Q: The target is a squalene/phytoene synthase family protein from Fructilactobacillus sanfranciscensis.

Target sequence: MNREKMMASQLETMETSEAVIKKHSSTFYYAFSKLPRYQALSIFVVYDFLRQLDDAADNNNVEQFQLIKGIWESVKNGKPNTSLGKNLQLIFQVFQIPEKLIDEMILGQEEDLKKGGY

Starting nanobody, numbered sequentially: QVQLVESGGGLVQPGGSLRLSCAASGSLDNAILAGWYRQAPGEQRESVASMIGGTDIDYADSVKGRFTISRDNAKNTVALQMNSLKPEDTAVYYCHAFMLERGKLGLYWGQGTQVTVSS

Predicted starting complex, target first:
């Protein structure tokens, strides 16, 4: 079974993230929109998640940051309970993206939040 | 800032081969995606080959079986081996990467390298 078929049931839910990227950055959207659909949507989901983390940290919104971090923790624990978390779980498994990339980003942003959000 | 620098372009006869290489200043192990796009005169930039995560490779239909993308971890480069070249492969080829660097997400492009396939 190829990777596109493995993701088929979730591709529609990933389109929410496509809409976010199309609105947020047309340059980023055009860079990836011409990839095979399952790859493009996967990139859009990852971007959408990272954008939410980054926005919460930039705004010193500790409550929102902890909610988004919780989505990622649920993915790592194998029990995602949001559409975004379920999509992330599948994407990281299908493409074998190292979880440490997200972990290191979260740790760095938590450190910045504790130092007053410089 | 990550910088991407392409090399290996040139003029070649139809049926010939070229190998493009892209050197990155940041570790490509931190790339969610790395790949090659091309743009012919008057055309939009199009994906040629992509590597996503650790295992997924995709090729445009027009280059399948002729082009091979690969990564050299020791040199921190991404390469495109182009065989059986055709005049319609004439374009500027761009290296491209979607990477996390110092906790920030970045989209990086090289400056491009010209490939001309002509008698």
């Amino acid at each position: 079974m190829n990777r596109e078929k493995m993701m088929a049931s979730q591709l529609e839910t990933m389109e929410t993230s496509e809409a976010v990227i199309k609105k947020h950055s047309s340059t980023f959207y055009y860079a990836f929109s011409k990839l095979p659909r399952y790859q493009a949507l996967s990139i859009f989901v990852v971007y959408d998640f990272l954008r939410q983390l980054d926005d919460a940290a930039d705004n010193n919104n500790v409550e929102q940051f902890q909610l988004i971090k919780g989505i990622w923790e649920s993915v790592k624990n194998g029990k995602p309970n949001t559409s975004l978390g379920k999509n992330l779980q599948l994407i990281f498994q299908v493409f074998q993206i190292p979880e440490k990339l997200i972990d290191e980003m979260i740790l760095g942003q938590e450190e910045d939040l504790k130092k007053g959000g410089y | 800032q990550v910088q991407l620098v392409e090399s290996g372009g040139g003029l070649v006869q139809p049926g010939g081969s070229l190998r493009l290489s892209c050197a990155a200043s940041g570790s490509l192990d931190n790339a969610i995606l790395a790949g090659w796009y091309r743009q012919a005169p008057g055309e939009q930039r199009e994906s040629v080959a992509s590597m996503i995560g650790g295992t997924d490779i995709d090729y445009a239909d027009s280059v399948k079986g002729r082009f091979t993308i690969s990564r050299d971890n020791a040199k921190n480069t991404v390469a495109l081996q182009m065989n059986s070249l055709k005049p319609e492969d004439t374009a500027v080829y761009y290296c491209h990467a979607f990477m996390l660097e110092r906790g920030k997400l970045g989209l990086y492009w090289g400056q491009g390298t010209q490939v001309t396939v002509s008698s």

A: All structures and effects here come from comparing computed models of the complex, not from measurement.

Q: What do G53->K, I57->L and L107->F do to the nanobody?

A: They are computed to be strongly unfavorable, so the starting design remains the running best. In CDR3, L107 lies against the target's F28, A31 and F32. The variant cannot be placed reliably, so its contacts cannot single out a cause.

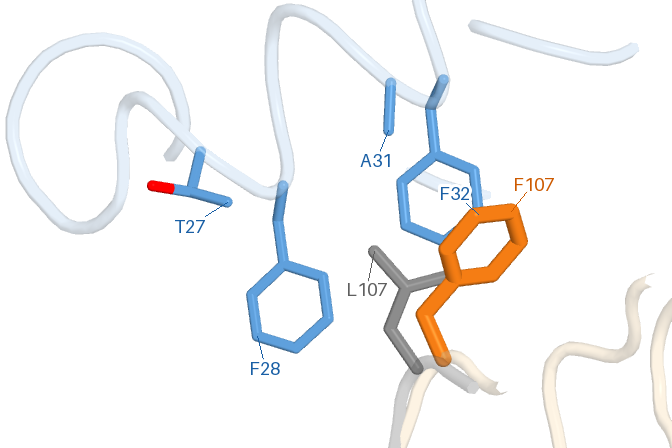
L107->F beside target T27, F28, A31 and F32, with the old side chain gray, the new one orange and target residues blue. In every panel, a dashed line is a polar contact in that particular model; the text counts only contacts that most of the models share.

Q: What about I52->L and T55->V in CDR2?

A: The pair is expected to help and becomes the running best. L52 keeps target Q39 and F95 and adds I43. V55 loses threonine's hydroxyl but hydrogen-bonds to target R3 through its backbone, and rests against R3, F95 and Q96. Nonpolar contact around F95 may explain the gain.

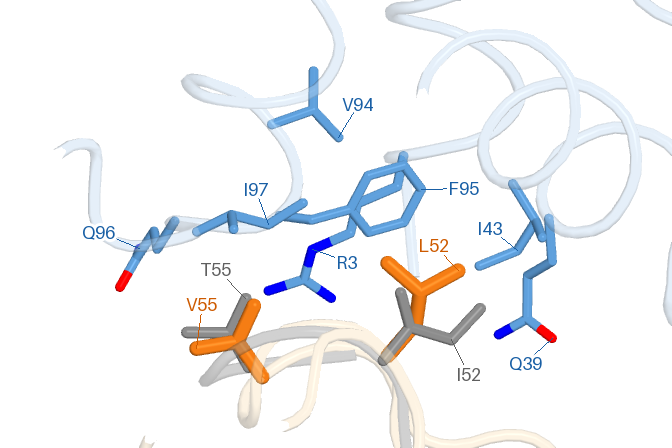
I52->L and T55->V near target R3, Q39, I43 and F95.

Q: And I32->L, G54->N and I57->T?

A: This trial outperforms in silico, and all three carry forward. In CDR1, L32 extends from target I97 to I43 and V46, a hydrophobic patch suited to leucine. N54 only grazes the target and T57 makes no lasting contact, though neither can be ruled out as a contributor.

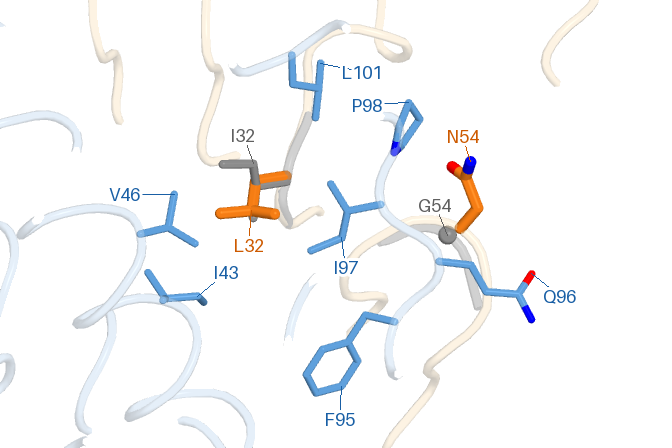
I32->L and G54->N near target I43, V46, F95 and I97.

Q: How do K104->R and L107->Q fare in CDR3?

A: They are computed to be favorable and join the running best. R104, like the lysine, just brushes target M105. Q107 gives up target F32, keeps F28 and hydrogen-bonds to the backbone of T27, which leucine's side chain cannot do. That bond is a plausible but unisolated cause.

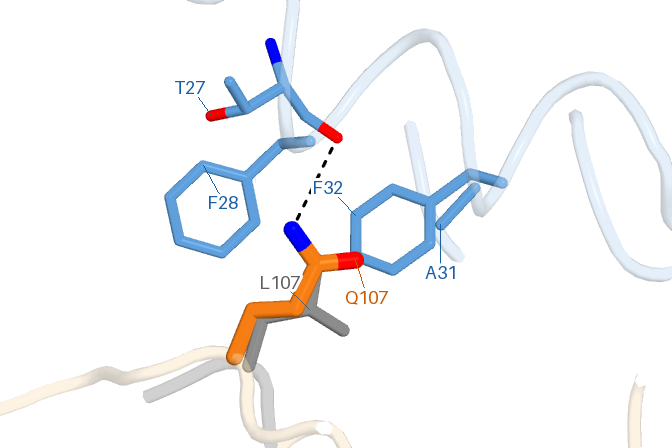
L107->Q beside target T27, F28, A31 and F32.

Q: What follows from L52->M and G103->Y?

A: They are expected to hurt and are dropped. M52 adds target S42, and Y103 meets target G108 and D112 where glycine made only glancing contact. However, the nanobody's Y37 and H96 lose packing against target A31, so the added bulk may shift the fit.

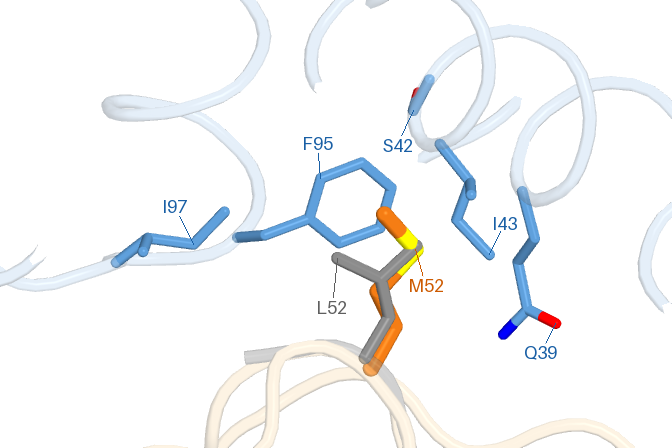
L52->M near target Q39, S42, I43 and F95.

Q: What does Q107->E do alone?

A: It underperforms in silico, so glutamine stays. Glutamate loses both target F28 and the bond to T27's backbone. It lacks the amide's hydrogen donor, which probably matters here, and new salt bridges elsewhere do not compensate.

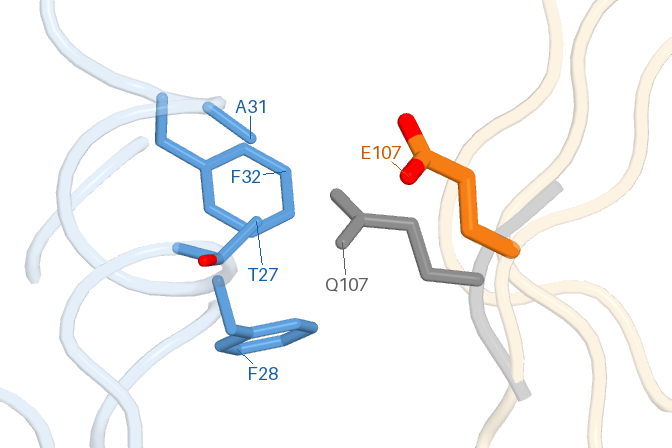
Q107->E beside target T27 and F28.

Q: And E101->D in CDR3?

A: The substitution is computed to be unfavorable and is left behind. Glutamate only skims target M105, and the shorter aspartate has no lasting contact. So small a local difference does not explain the result.

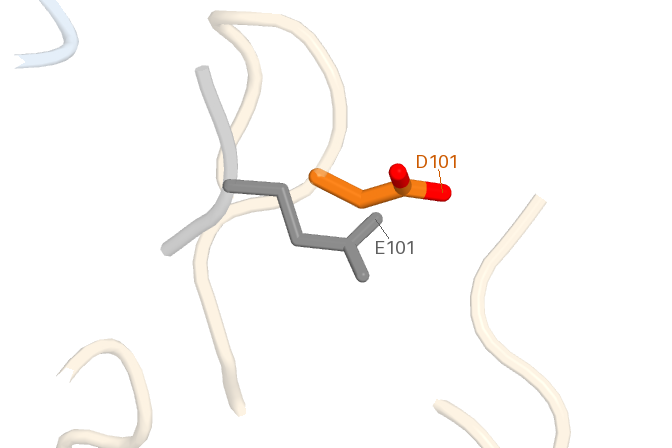
E101->D, with no target residue close enough to be drawn.

Q: What happens with D29->G, G53->S and D56->Q?

A: The combination underperforms in silico and is discarded. Position 29 stays marginal, while S53 gains target I97. Neutral Q56 loses aspartate's salt bridge to target R3 and its hydrogen bonds to Y38 and Q39, a likely cost.

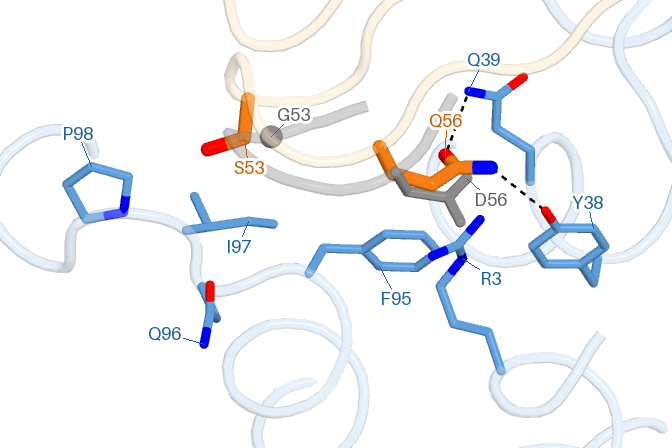
D56->Q and G53->S near target R3, Y38, Q39 and I97.

Q: How about F98->L with L105->F in CDR3?

A: These are expected to hurt, and the running best stands. The smaller L98 keeps target F28 and F32 but no longer reaches I43. F105 adds target F28 to leucine's contacts with Y47 and L50. This trial alone cannot separate the effects.

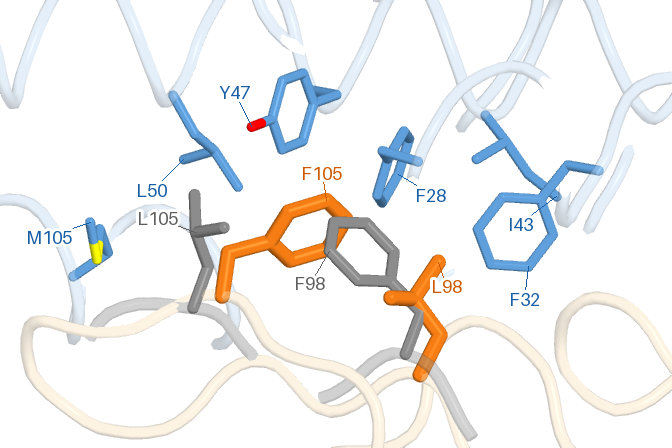
F98->L and L105->F near target F28, F32, I43, Y47 and L50.

Q: What do D29->S and G103->L bring?

A: They are computed to be highly unfavorable and are not kept. S29 remains peripheral. Unlike glycine, L103 presses against target L53, D54, M105 and Q109, while framework Y37 loses its hydrogen bond to target A31. As with tyrosine, a large side chain at 103 may displace the nanobody.

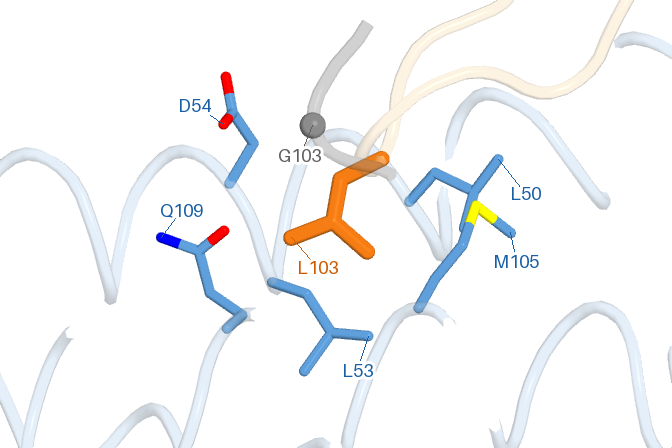
G103->L near target L53, D54, M105 and Q109, with the old binder laid onto the new pose.

Q: What about D56->R by itself?

A: It underperforms by a wide margin in silico, so aspartate stays. The salt bridge to target R3 and the hydrogen bonds to Y38 and Q39 vanish, leaving only contact with F95. A positive charge beside R3 is probably repelled.

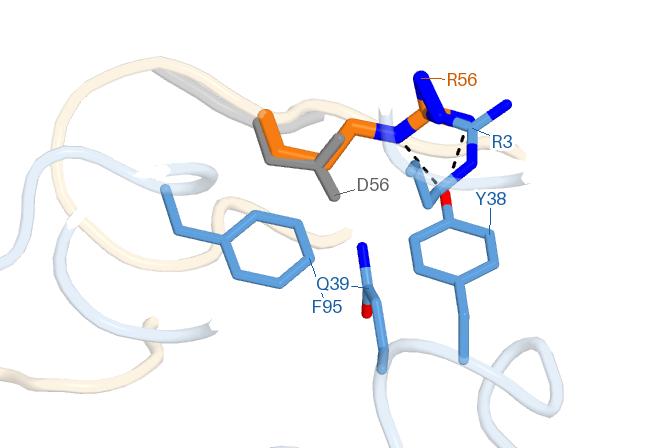
D56->R near target R3, Y38, Q39 and F95.

Q: And L32->F, L52->N and D58->N?

A: The set is expected to hurt considerably and is dropped. F32 on the nanobody gains target L50 and L101 but loses I43. N52 also leaves I43, while hydrogen-bonding to Q39, and N58 keeps the bond to target Y38 and adds one to Q39. The new polar contacts may be a poor trade for covering I43.

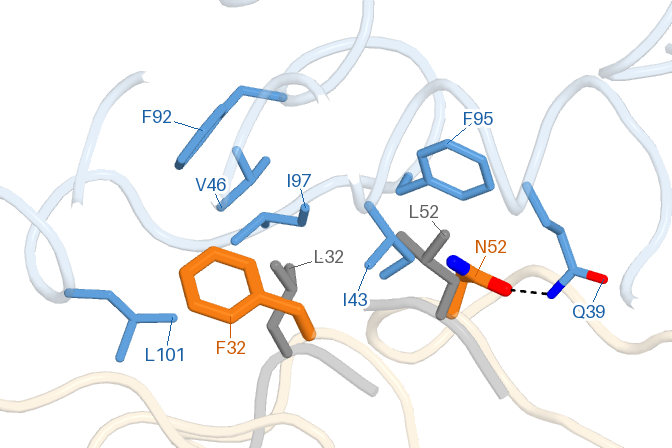
L32->F and L52->N near target Q39, I43, V46 and L101.

Q: How do L33->F and V55->W compare?

A: They underperform the running best in silico and are set aside. In CDR1, F33 adds target I43 to F32 and L35. W55 retains target Q96 but loses R3 and F95. Either larger ring could be responsible.

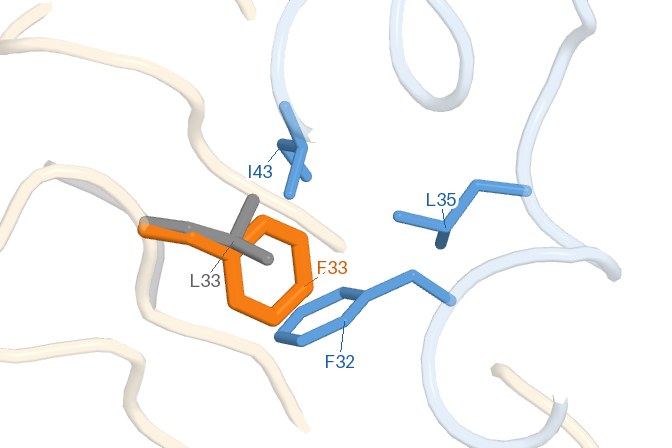
L33->F beside target F32, L35 and I43.

Q: What does reverting L52->I do?

A: It is computed to be essentially neutral, and leucine stays. Both isomers touch target Q39, I43 and F95. This hints that T55->V supplied the earlier paired gain, although the surrounding sequence has since changed.

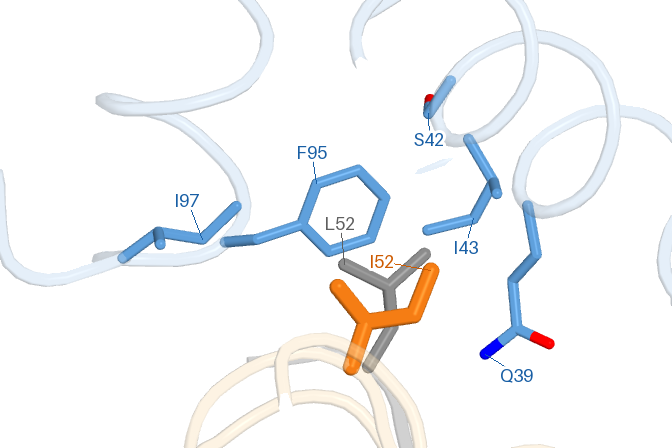
L52->I near target Q39, I43 and F95.

Q: And L52->Q?

A: That is computed to be strongly unfavorable and is not adopted. Glutamine touches the same target residues, but the nanobody's L32 loses target I43 and I97. A polar amide probably sits poorly against I43 and F95, consistent with the asparagine trial.

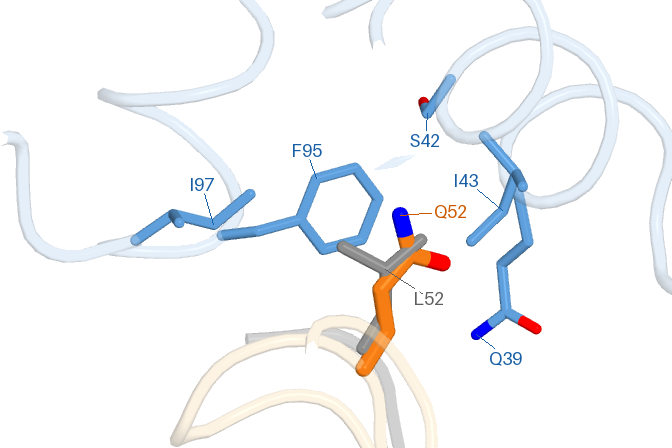
L52->Q near target Q39, I43 and F95.

Q: What comes of V55->Y, D56->W and T57->S?

A: They perform about the same in silico, leaving the running best unchanged. Y55 pulls away from target R3 and F95, and S57 has no lasting contact. W56 loses aspartate's polar bonds but lies against target R3, Y38, Q39 and F95. Its broad ring may compensate, so a negative charge is not indispensable in this combination.

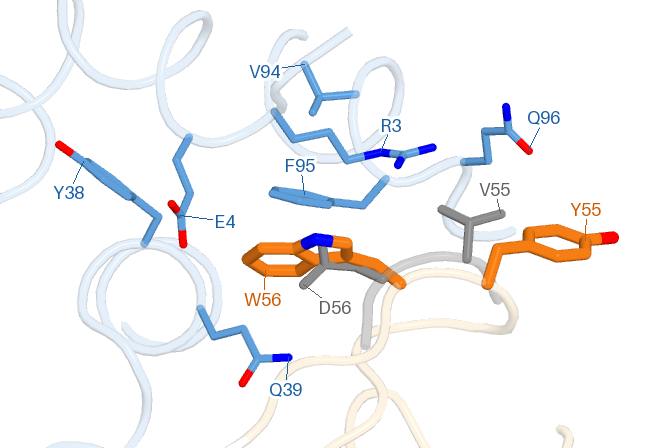
D56->W and V55->Y near target R3, Y38, Q39 and F95.

Q: What about L105->F alone?

A: It is expected to help and enters the running best. The ring keeps target Y47 and L50 and extends to D54 and M105, plausibly filling the site better. This points to F98->L as the liability when the two were paired.

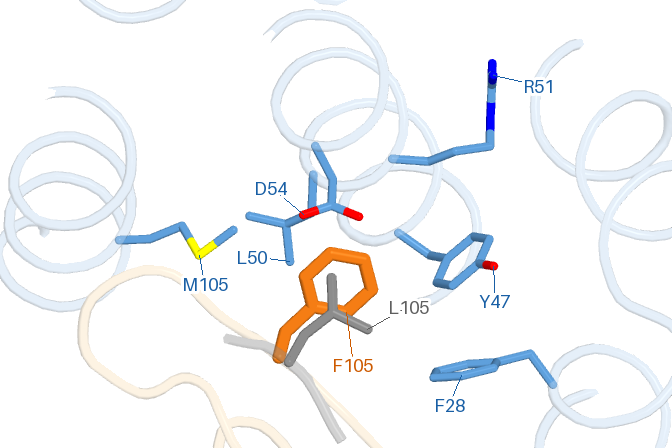
L105->F near target Y47, L50, D54 and M105.

Q: And F98->L with L100->I?

A: The pair is computed to be unfavorable and is dropped. I100 keeps leucine's contacts with target L50 and L101, while L98 again loses target I43. That repeated loss suggests position 98 needs phenylalanine's reach.

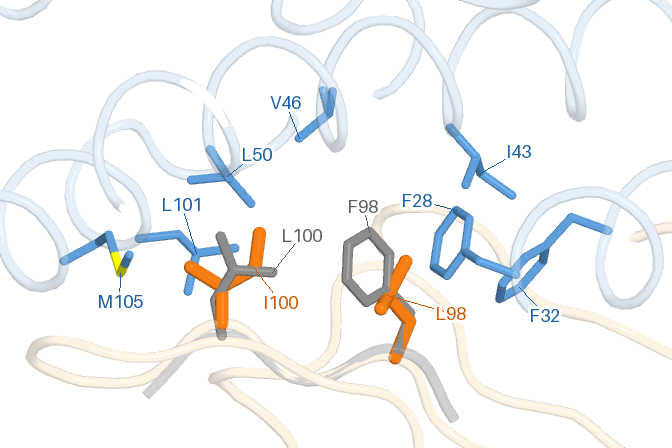
F98->L and L100->I near target F28, F32, I43, L50 and L101.

Q: Which design is best overall?

A: The one carrying I32->L, I52->L, G54->N, T55->V, I57->T, K104->R, L105->F and L107->Q. It far outperforms the start in silico, with a confidently predicted interface.

Final sequence: QVQLVESGGGLVQPGGSLRLSCAASGSLDNALLAGWYRQAPGEQRESVASMLGNVDTDYADSVKGRFTISRDNAKNTVALQMNSLKPEDTAVYYCHAFMLERGRFGQYWGQGTQVTVSS

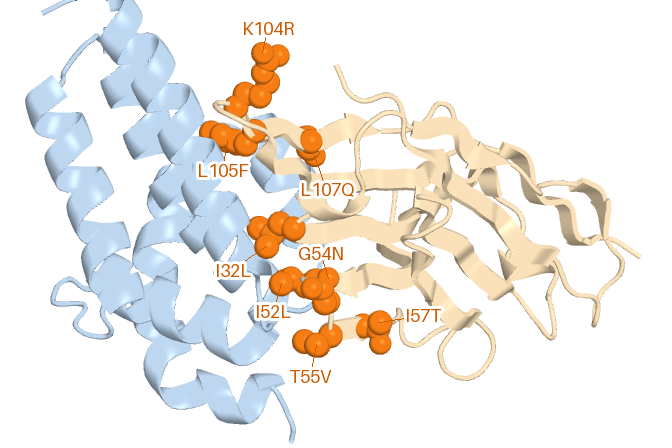
The final complex, with the target pale blue, the nanobody pale orange and side chains that differ from the start as orange spheres.

Q: What does this target want from a binder?

A: The predictions favor hydrophobic cover around target I43, supplied by the nanobody's L32, L33, F98 and leucine or isoleucine at 52. Nanobody L100 and F105 cover target L50, and V55 suits target F95.

Polar contacts flank this core. Nanobody D56 pairs with target R3, Y38 and Q39, though tryptophan is tolerated in one combination. Nanobody Q107 and Y37 hydrogen-bond to the target backbone at T27 and A31, respectively.

On the nanobody, the predictions disfavor polar amides at 52, arginine at 56, aspartate at 101 and glutamate at 107. With less certainty, since those substitutions come with others, they also favor keeping phenylalanine at 98 and avoiding bulk at 103.